The target is the S1 motif domain of small ribosomal subunit protein bS1A from Synechocystis sp.

Target sequence: GDIVAGTVFSMESRGALIDIGAKTAAYIPIQEMSINRVDDPEEVLQPNETREFFILTDENEDGQLTLSIR

Starting antibody Fv, with heavy (HC) and light (LC) chains each numbered sequentially: VH: QVQLVQSGAEVKKPGSSVKVSCKASGYTFTPSTFSWVRQAPGQGLEYLGYIDMGNLLANYNEKFKGRVTITADKSTSTAYMELSSLRSEDTAVYYCARLSYDLKTGIETMVWGQGTMVTVSS VL: DVVMTQSPLSLPVTLGQPASISCRSSQSLLASFGDNLLNWFQQRPGQSPRRLIYKASIRDSGVPDRFSGSGSGTDFTLKISRVEAEDVGVYYCMQDKGYPDTFGQGTKLEIK

Predicted structure:
């Protein structure tokens, strides 16, 4: 799949919101942050960290992307 | 706004399975999860697990792992919870709840279904 | 699992007076962005739960400002500045930092 660079801008209980330079943020579910179970997304991603992400889904109706590190 | 409508009440025998549905109506496509929570008569709330609508992967409370299966149909915005090997202590109201994020503001929204009574008796 | 402990479990309150419910977690709920992943729910008799507060202190949409949440780490408080008749019900705290999500035992608020 495609790859996009993004910066972590919000940490949530079930995932994180990622600024990818688009009109709206992208979202990465906690399960996509590692091949191992992650109970706390802070164990994998840090605030304001910039890195590359795989794109799991096409834009939805509101132009939103679901991302993965895996 | 968004409403969650759950399937109707069920009466089940011990050892059988039940599958409860939870459909979001008025839905806009935003990052969301559907959680399942149950409440036995006169008791508190107990978490079963959730499914992320972005990747369709579920996370389970280990207490129920092996008996609970959470799935979803992304195209209809519907989540399902199936509980197998039912016992009398599984008699409860089963609730779904949808958590979603506005990606422009970060505002988090939670909506609950009306609940589904599942009665397990012989 | 993260254990959530509420006190009191029964809370009779005179109409118009303040109420306070305590919730303690067995582990810190503080996330790296400074958010405490602690929620408060209200369940009126015969109804589904309704979220009042998330991230320890943010009121959900449509929740009256007489409800407020505070605390950090392991100790949290829900306050109702002036109890009204419609506030009767059971209040639950819930953490969603550690998995699985876990609830407190509930606090039954009633008008005496």

All structures and binding effects here are computed, not measured.

Problem: HC Asp52 hydrogen-bonds to target Tyr27 and touches Pro29, while HC Leu57 rests against target Gln31. What do HC D52S and L57R do together?

Solution: The modelled interaction gets far weaker, with no reliable binding position. Either substitution could be responsible, and the start remains the working design.

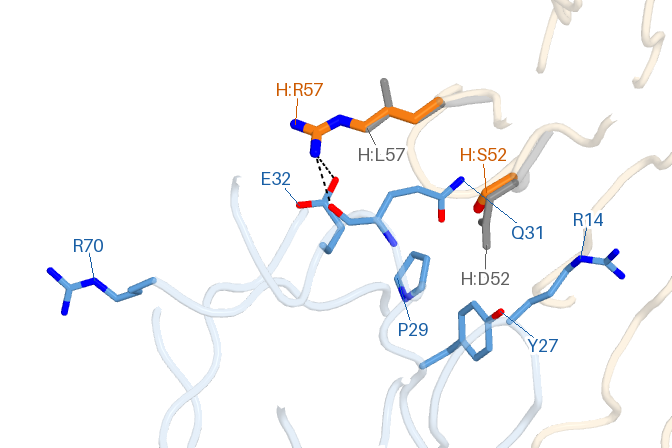
HC D52S and L57R near target Tyr27, Pro29 and Gln31, with old side chains gray, new ones orange and target residues blue. These views use one predicted model apiece and draw its polar contacts as dashes; the text follows the consensus of the predictions, so the two can differ.

Problem: LC Leu37 lies against target Ser13. How does LC L37T fare?

Solution: Predicted binding is about the same. Threonine makes no lasting target contact, suggesting that the leucine's contact matters little. Leucine stays.

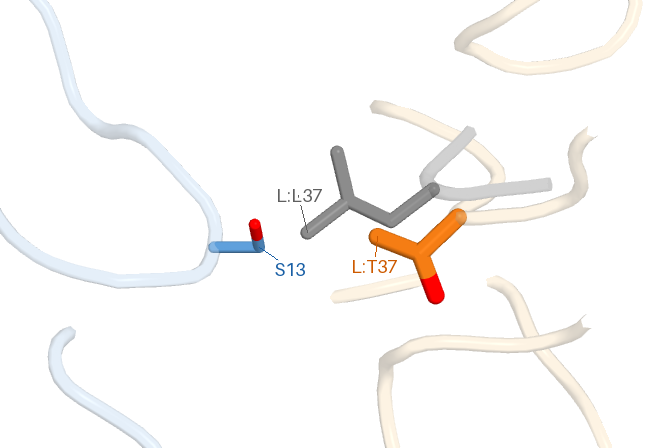
LC L37T beside target Ser13.

Problem: LC Ala31 grazes target Glu42. What follows from LC A31N?

Solution: The candidate is more likely to bind, by the model, and becomes the working design. Asparagine only brushes target Met11 and Glu42, so the benefit may be indirect. Elsewhere, HC Leu103 gains contact with target Ala26 and Tyr27, although HC Thr33 and Asp52 lose hydrogen bonds.

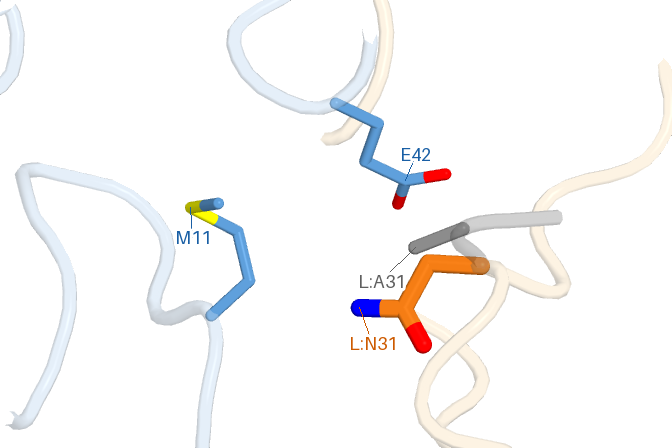
LC A31N near target Met11 and Glu42.

Problem: HC Thr28 has no consistent target contact. Does HC T28S matter?

Solution: The modelled interaction is essentially unchanged. Serine does not engage the target either, and is not kept.

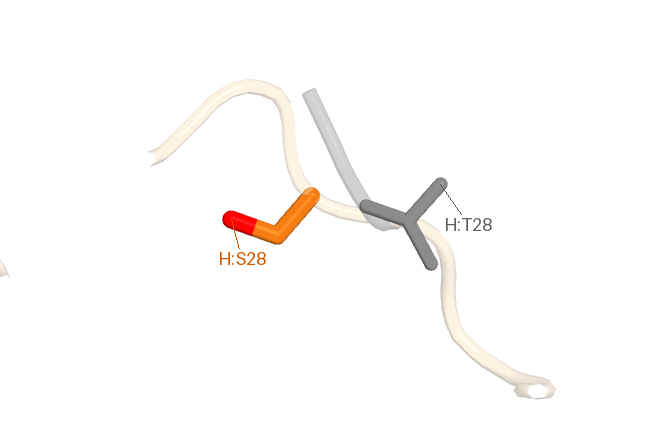
HC T28S, with no target residue close enough to draw.

Problem: HC Pro31 sits against target Tyr27. What happens with HC P31G?

Solution: Predicted binding holds level, and proline stays. Glycine only skims the tyrosine, but new hydrogen bonds elsewhere, to target Ala25, Tyr27 and Gln31, may compensate.

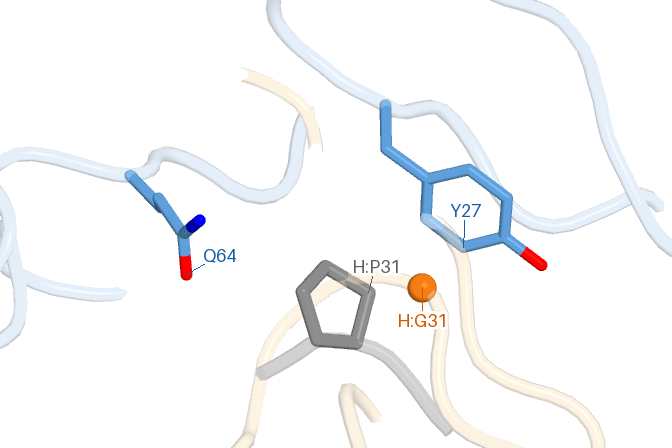
HC P31G near target Tyr27 and Gln64.

Problem: HC Asp52 now touches target Pro29, and HC Thr28 has no steady partner. What about HC D52L with T28S?

Solution: This candidate is far less likely to bind, by the model, and is dropped. No dependable complex emerges. Since T28S alone is neutral, D52L is the likely cause, perhaps because the site needs a small, charged side chain.

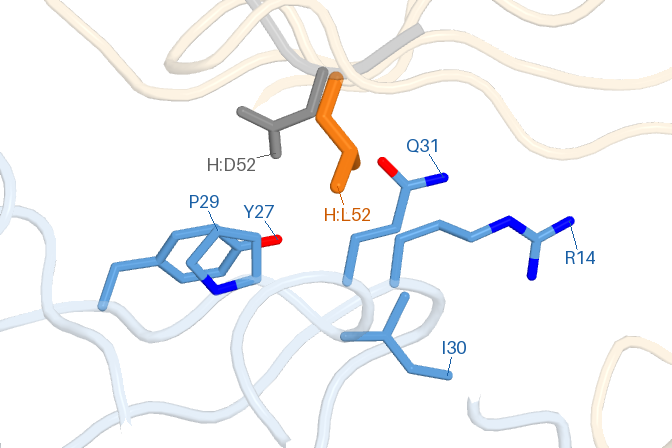
HC D52L near target Arg14, Tyr27 and Pro29.

Problem: HC Tyr101 presses against target Glu12 and Tyr27. What does HC Y101S do?

Solution: The modelled interaction gets weaker, so tyrosine stays. Serine merely grazes target Gln64 and is probably too small to replace the ring's packing.

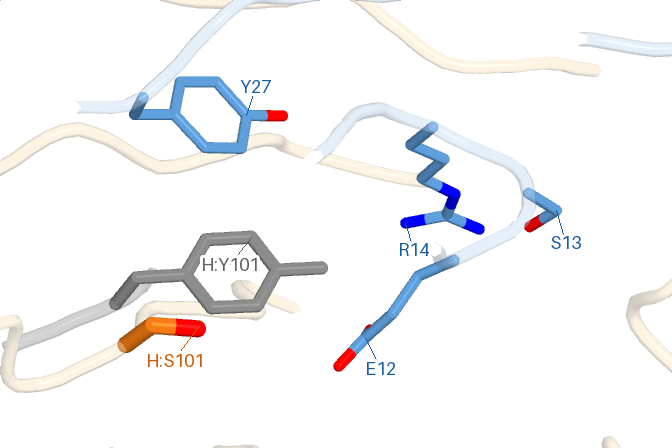
HC Y101S near target Glu12 and Tyr27.

Problem: LC Lys55 forms a salt bridge with target Glu12. How does LC K55Y compare?

Solution: By the model, binding becomes much less likely, and lysine is retained. The antibody cannot be placed with confidence, plausibly because a bulky, neutral ring cannot balance the glutamate's charge.

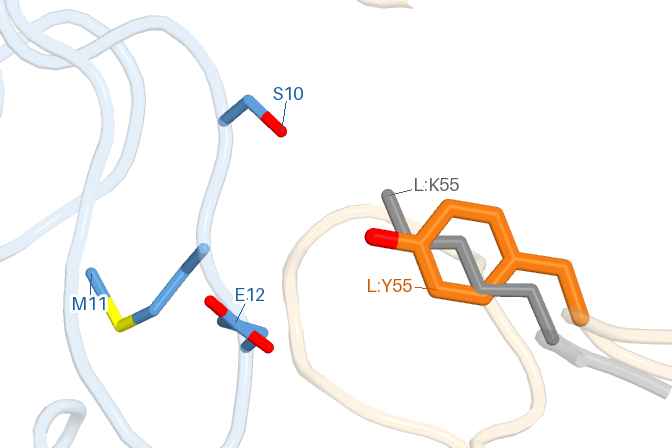
LC K55Y near target Ser10, Met11 and Glu12.

Problem: LC Ser32 hydrogen-bonds to target Glu42 through both backbone and side chain, and touches Pro47. What comes of LC S32T?

Solution: Predicted binding hardly moves, and serine stays. Threonine keeps the backbone bond and rests against the glutamate, so the lost side-chain bond seems dispensable.

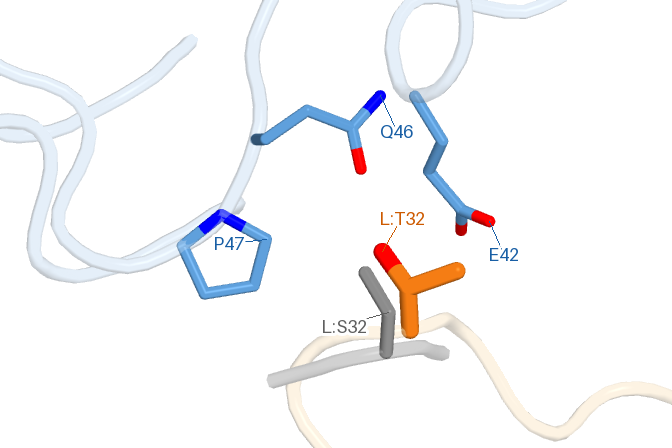
LC S32T near target Glu42, Gln46 and Pro47.

Problem: HC Thr33 lies against target Arg14, and HC Tyr101 against target Glu12 and Tyr27. What if HC T33D and Y101Q are combined?

Solution: The modelled interaction weakens, and neither is kept. Aspartate forms a salt bridge with the arginine, but glutamine has no steady hold on the target. Losing the ring may hurt again, though this candidate cannot separate the two effects.

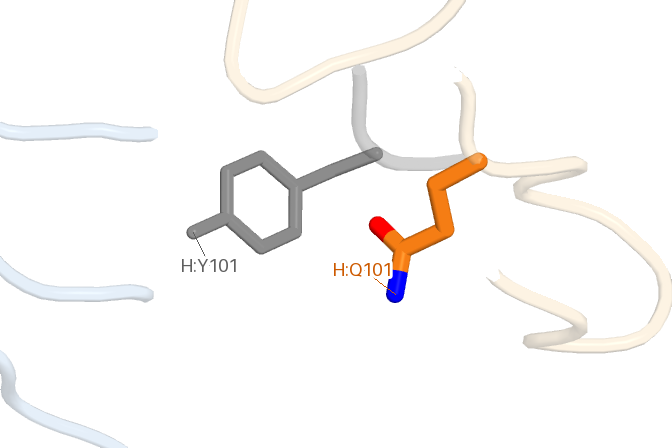
HC Y101Q, with the old binder overlaid on the new pose and no target residue close enough to draw.

Problem: HC Gly106 makes no lasting target contact. What is the effect of HC G106L?

Solution: The modelled interaction gets stronger, and the substitution joins the working design. Leucine meets target Phe9, probably burying hydrophobic surface that glycine cannot reach. HC Leu103 and LC Asn31 also gain hydrogen bonds to the target backbone, at Ala25 and Met11 respectively.

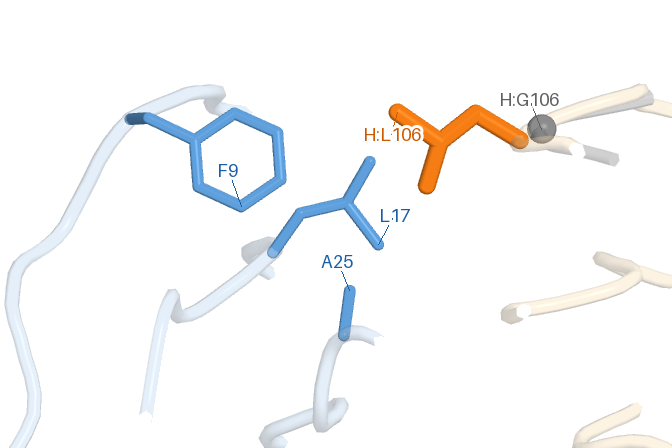
HC G106L near target Phe9, Leu17 and Ala25.

Problem: HC Leu103 bonds backbone to backbone with target Ala25 and nestles against Ala25, Ala26, Tyr27 and Gln64. How does HC L103V fare?

Solution: Binding is less likely, by the model, so leucine remains. Valine keeps the backbone bond but touches target Thr24 and Gly63 instead, apparently lacking the reach to cover the same patch.

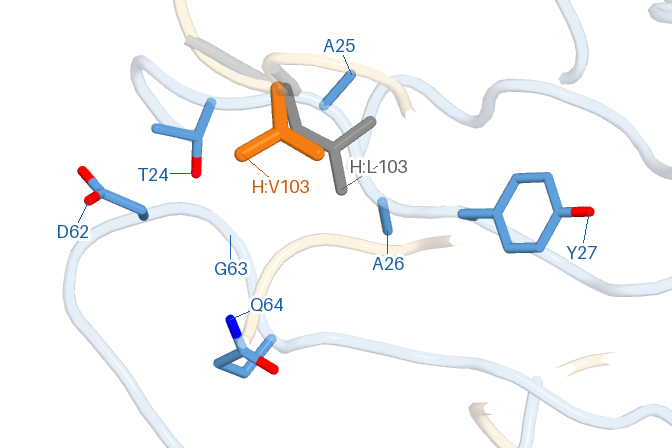
HC L103V near target Thr24, Ala25, Tyr27 and Gly63.

Problem: Neither HC Gly54 nor LC Tyr99 steadily contacts the target. What do HC G54V and LC Y99Q do together?

Solution: The pair strengthens the modelled interaction, and both enter the working design. Valine fits against target Tyr27, Pro29 and Thr66, glutamine brushes target Arg14, and HC Asp52 regains its hydrogen bond to target Tyr27. The valine's packing is a plausible reason, but neither substitution is tested alone.

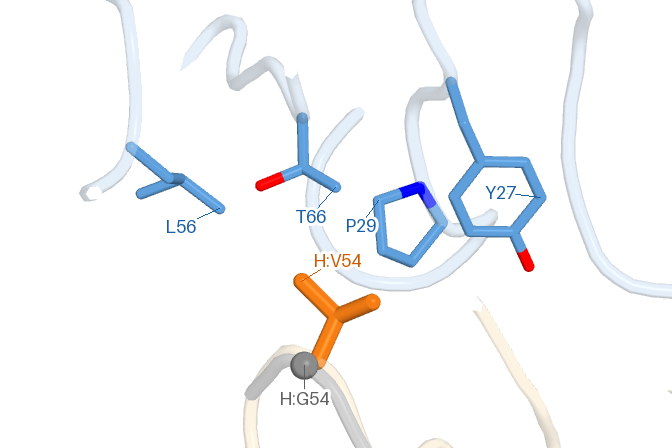
HC G54V near target Tyr27, Pro29 and Thr66.

Problem: HC Thr33 still rests on target Arg14. What does HC T33D do by itself?

Solution: The modelled interaction gets weaker, and threonine stays. Aspartate adds a salt bridge to the arginine, but target Tyr27 loses its hydrogen bond with HC Asp52 and its contact with HC Val54. Those losses may outweigh the charge pairing.

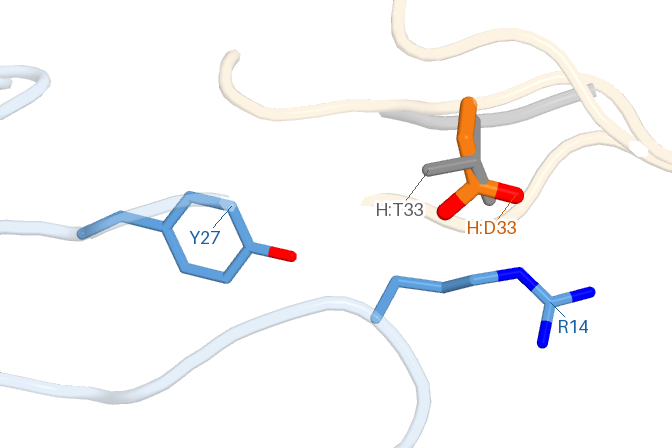
HC T33D near target Arg14 and Tyr27.

Problem: HC Tyr50 also lies against target Arg14. What follows from HC Y50Q?

Solution: The model finds this candidate far less likely to bind, so it is set aside. Glutamine touches and hydrogen-bonds to the arginine, yet HC Val54 parts from target Tyr27 and Pro29, and HC Asp52 loses its hydrogen bond. The ring at HC 50 may support this loop's fit.

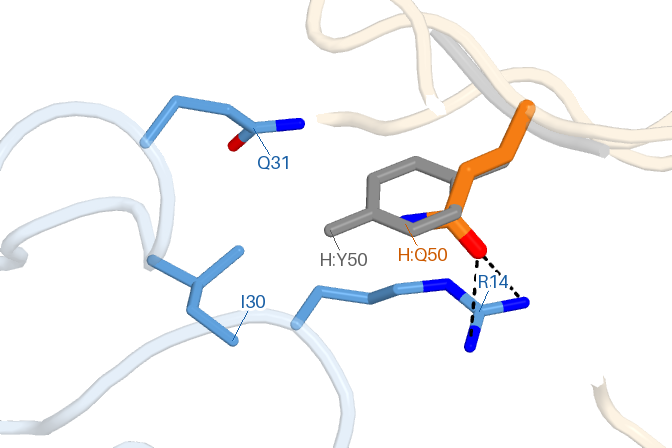
HC Y50Q near target Arg14, Ile30 and Gln31.

Problem: LC Ser32 still bonds to target Glu42 and touches Pro47. How does LC S32T behave in the current working design?

Solution: The modelled interaction is about as strong as before, and serine stays. Threonine preserves the backbone and side-chain bonds this time, as its similar hydroxyl chemistry allows.

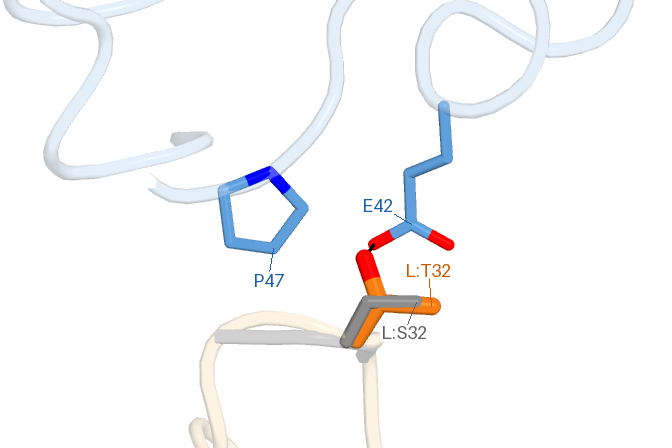
LC S32T beside target Glu42 and Pro47.

Problem: With HC Thr33 against target Arg14, what happens with HC T33Q?

Solution: A much weaker modelled interaction results, so threonine remains. Glutamine keeps the arginine contact and hydrogen-bonds to target Tyr27, while HC Asn55 loses its packing against target Glu32. The contacts do not explain so large a drop, though the longer side chain may crowd the site.

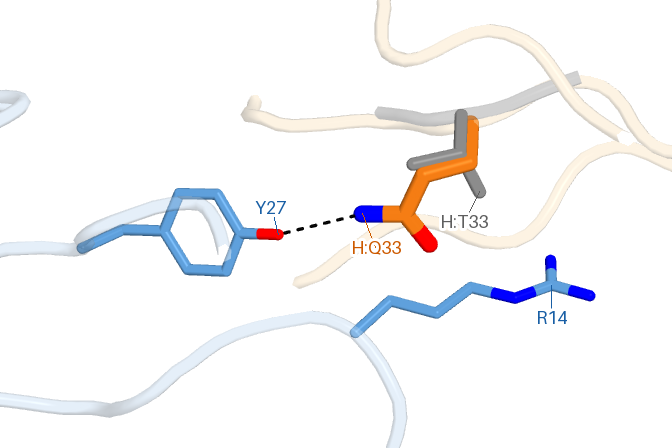
HC T33Q near target Arg14 and Tyr27.

Problem: LC Ser32 pairs with target Glu42 and contacts Pro47. What does LC S32E do?

Solution: Predicted binding is little changed, and the substitution is not adopted. Glutamate brings a like charge near target Glu42 but keeps the backbone bond and the Pro47 contact. That bond survives in every variant tried here, which may explain the tolerance.

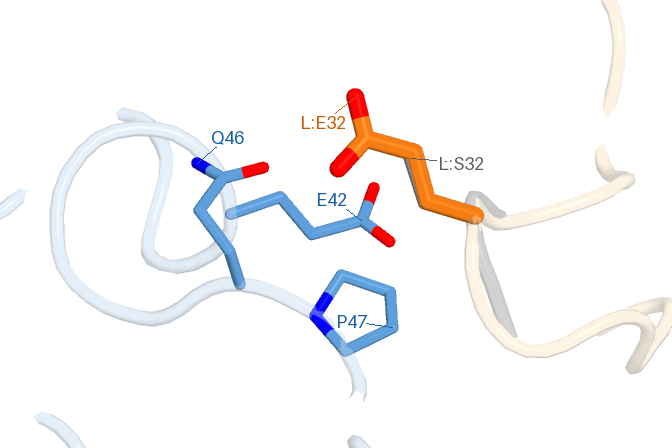
LC S32E near target Glu42, Gln46 and Pro47.

The best design overall carries HC G54V and G106L with LC A31N and Y99Q. By the model, it is far more likely to bind than the start, and its interface is confidently predicted.

Final sequence: VH: QVQLVQSGAEVKKPGSSVKVSCKASGYTFTPSTFSWVRQAPGQGLEYLGYIDMVNLLANYNEKFKGRVTITADKSTSTAYMELSSLRSEDTAVYYCARLSYDLKTLIETMVWGQGTMVTVSS VL: DVVMTQSPLSLPVTLGQPASISCRSSQSLLNSFGDNLLNWFQQRPGQSPRRLIYKASIRDSGVPDRFSGSGSGTDFTLKISRVEAEDVGVYYCMQDKGQPDTFGQGTKLEIK

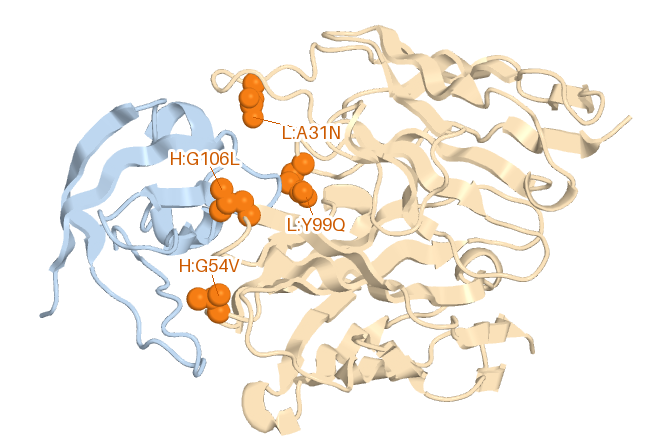
The whole final complex, with the target pale blue, the binder pale orange and side chains that differ from the start as orange spheres.

The predictions favor a binder that covers the target's strands with nonpolar and aromatic side chains: HC Leu106 on target Phe9, HC Leu103 along target Ala25 to Tyr27, and HC Tyr101 against target Tyr27. HC Val54 adds to this cover, although its benefit is seen only alongside LC Gln99. Among polar residues, they favor LC Lys55 opposite target Glu12, HC Asp52 beside target Tyr27 and Pro29, and LC Asn31 by the backbone of target Met11. Target Arg14, already paired with LC Asp101, appears best served by compact HC Thr33 and aromatic HC Tyr50.

By the same predictions, the changes to avoid are shrinking HC 101 or 103, removing the charge at LC 55 or probably HC 52, and replacing HC 33 or 50 for the sake of an extra polar bond. HC 28 and 31 and LC 32 and 37 tolerate the substitutions tried, without gaining from them.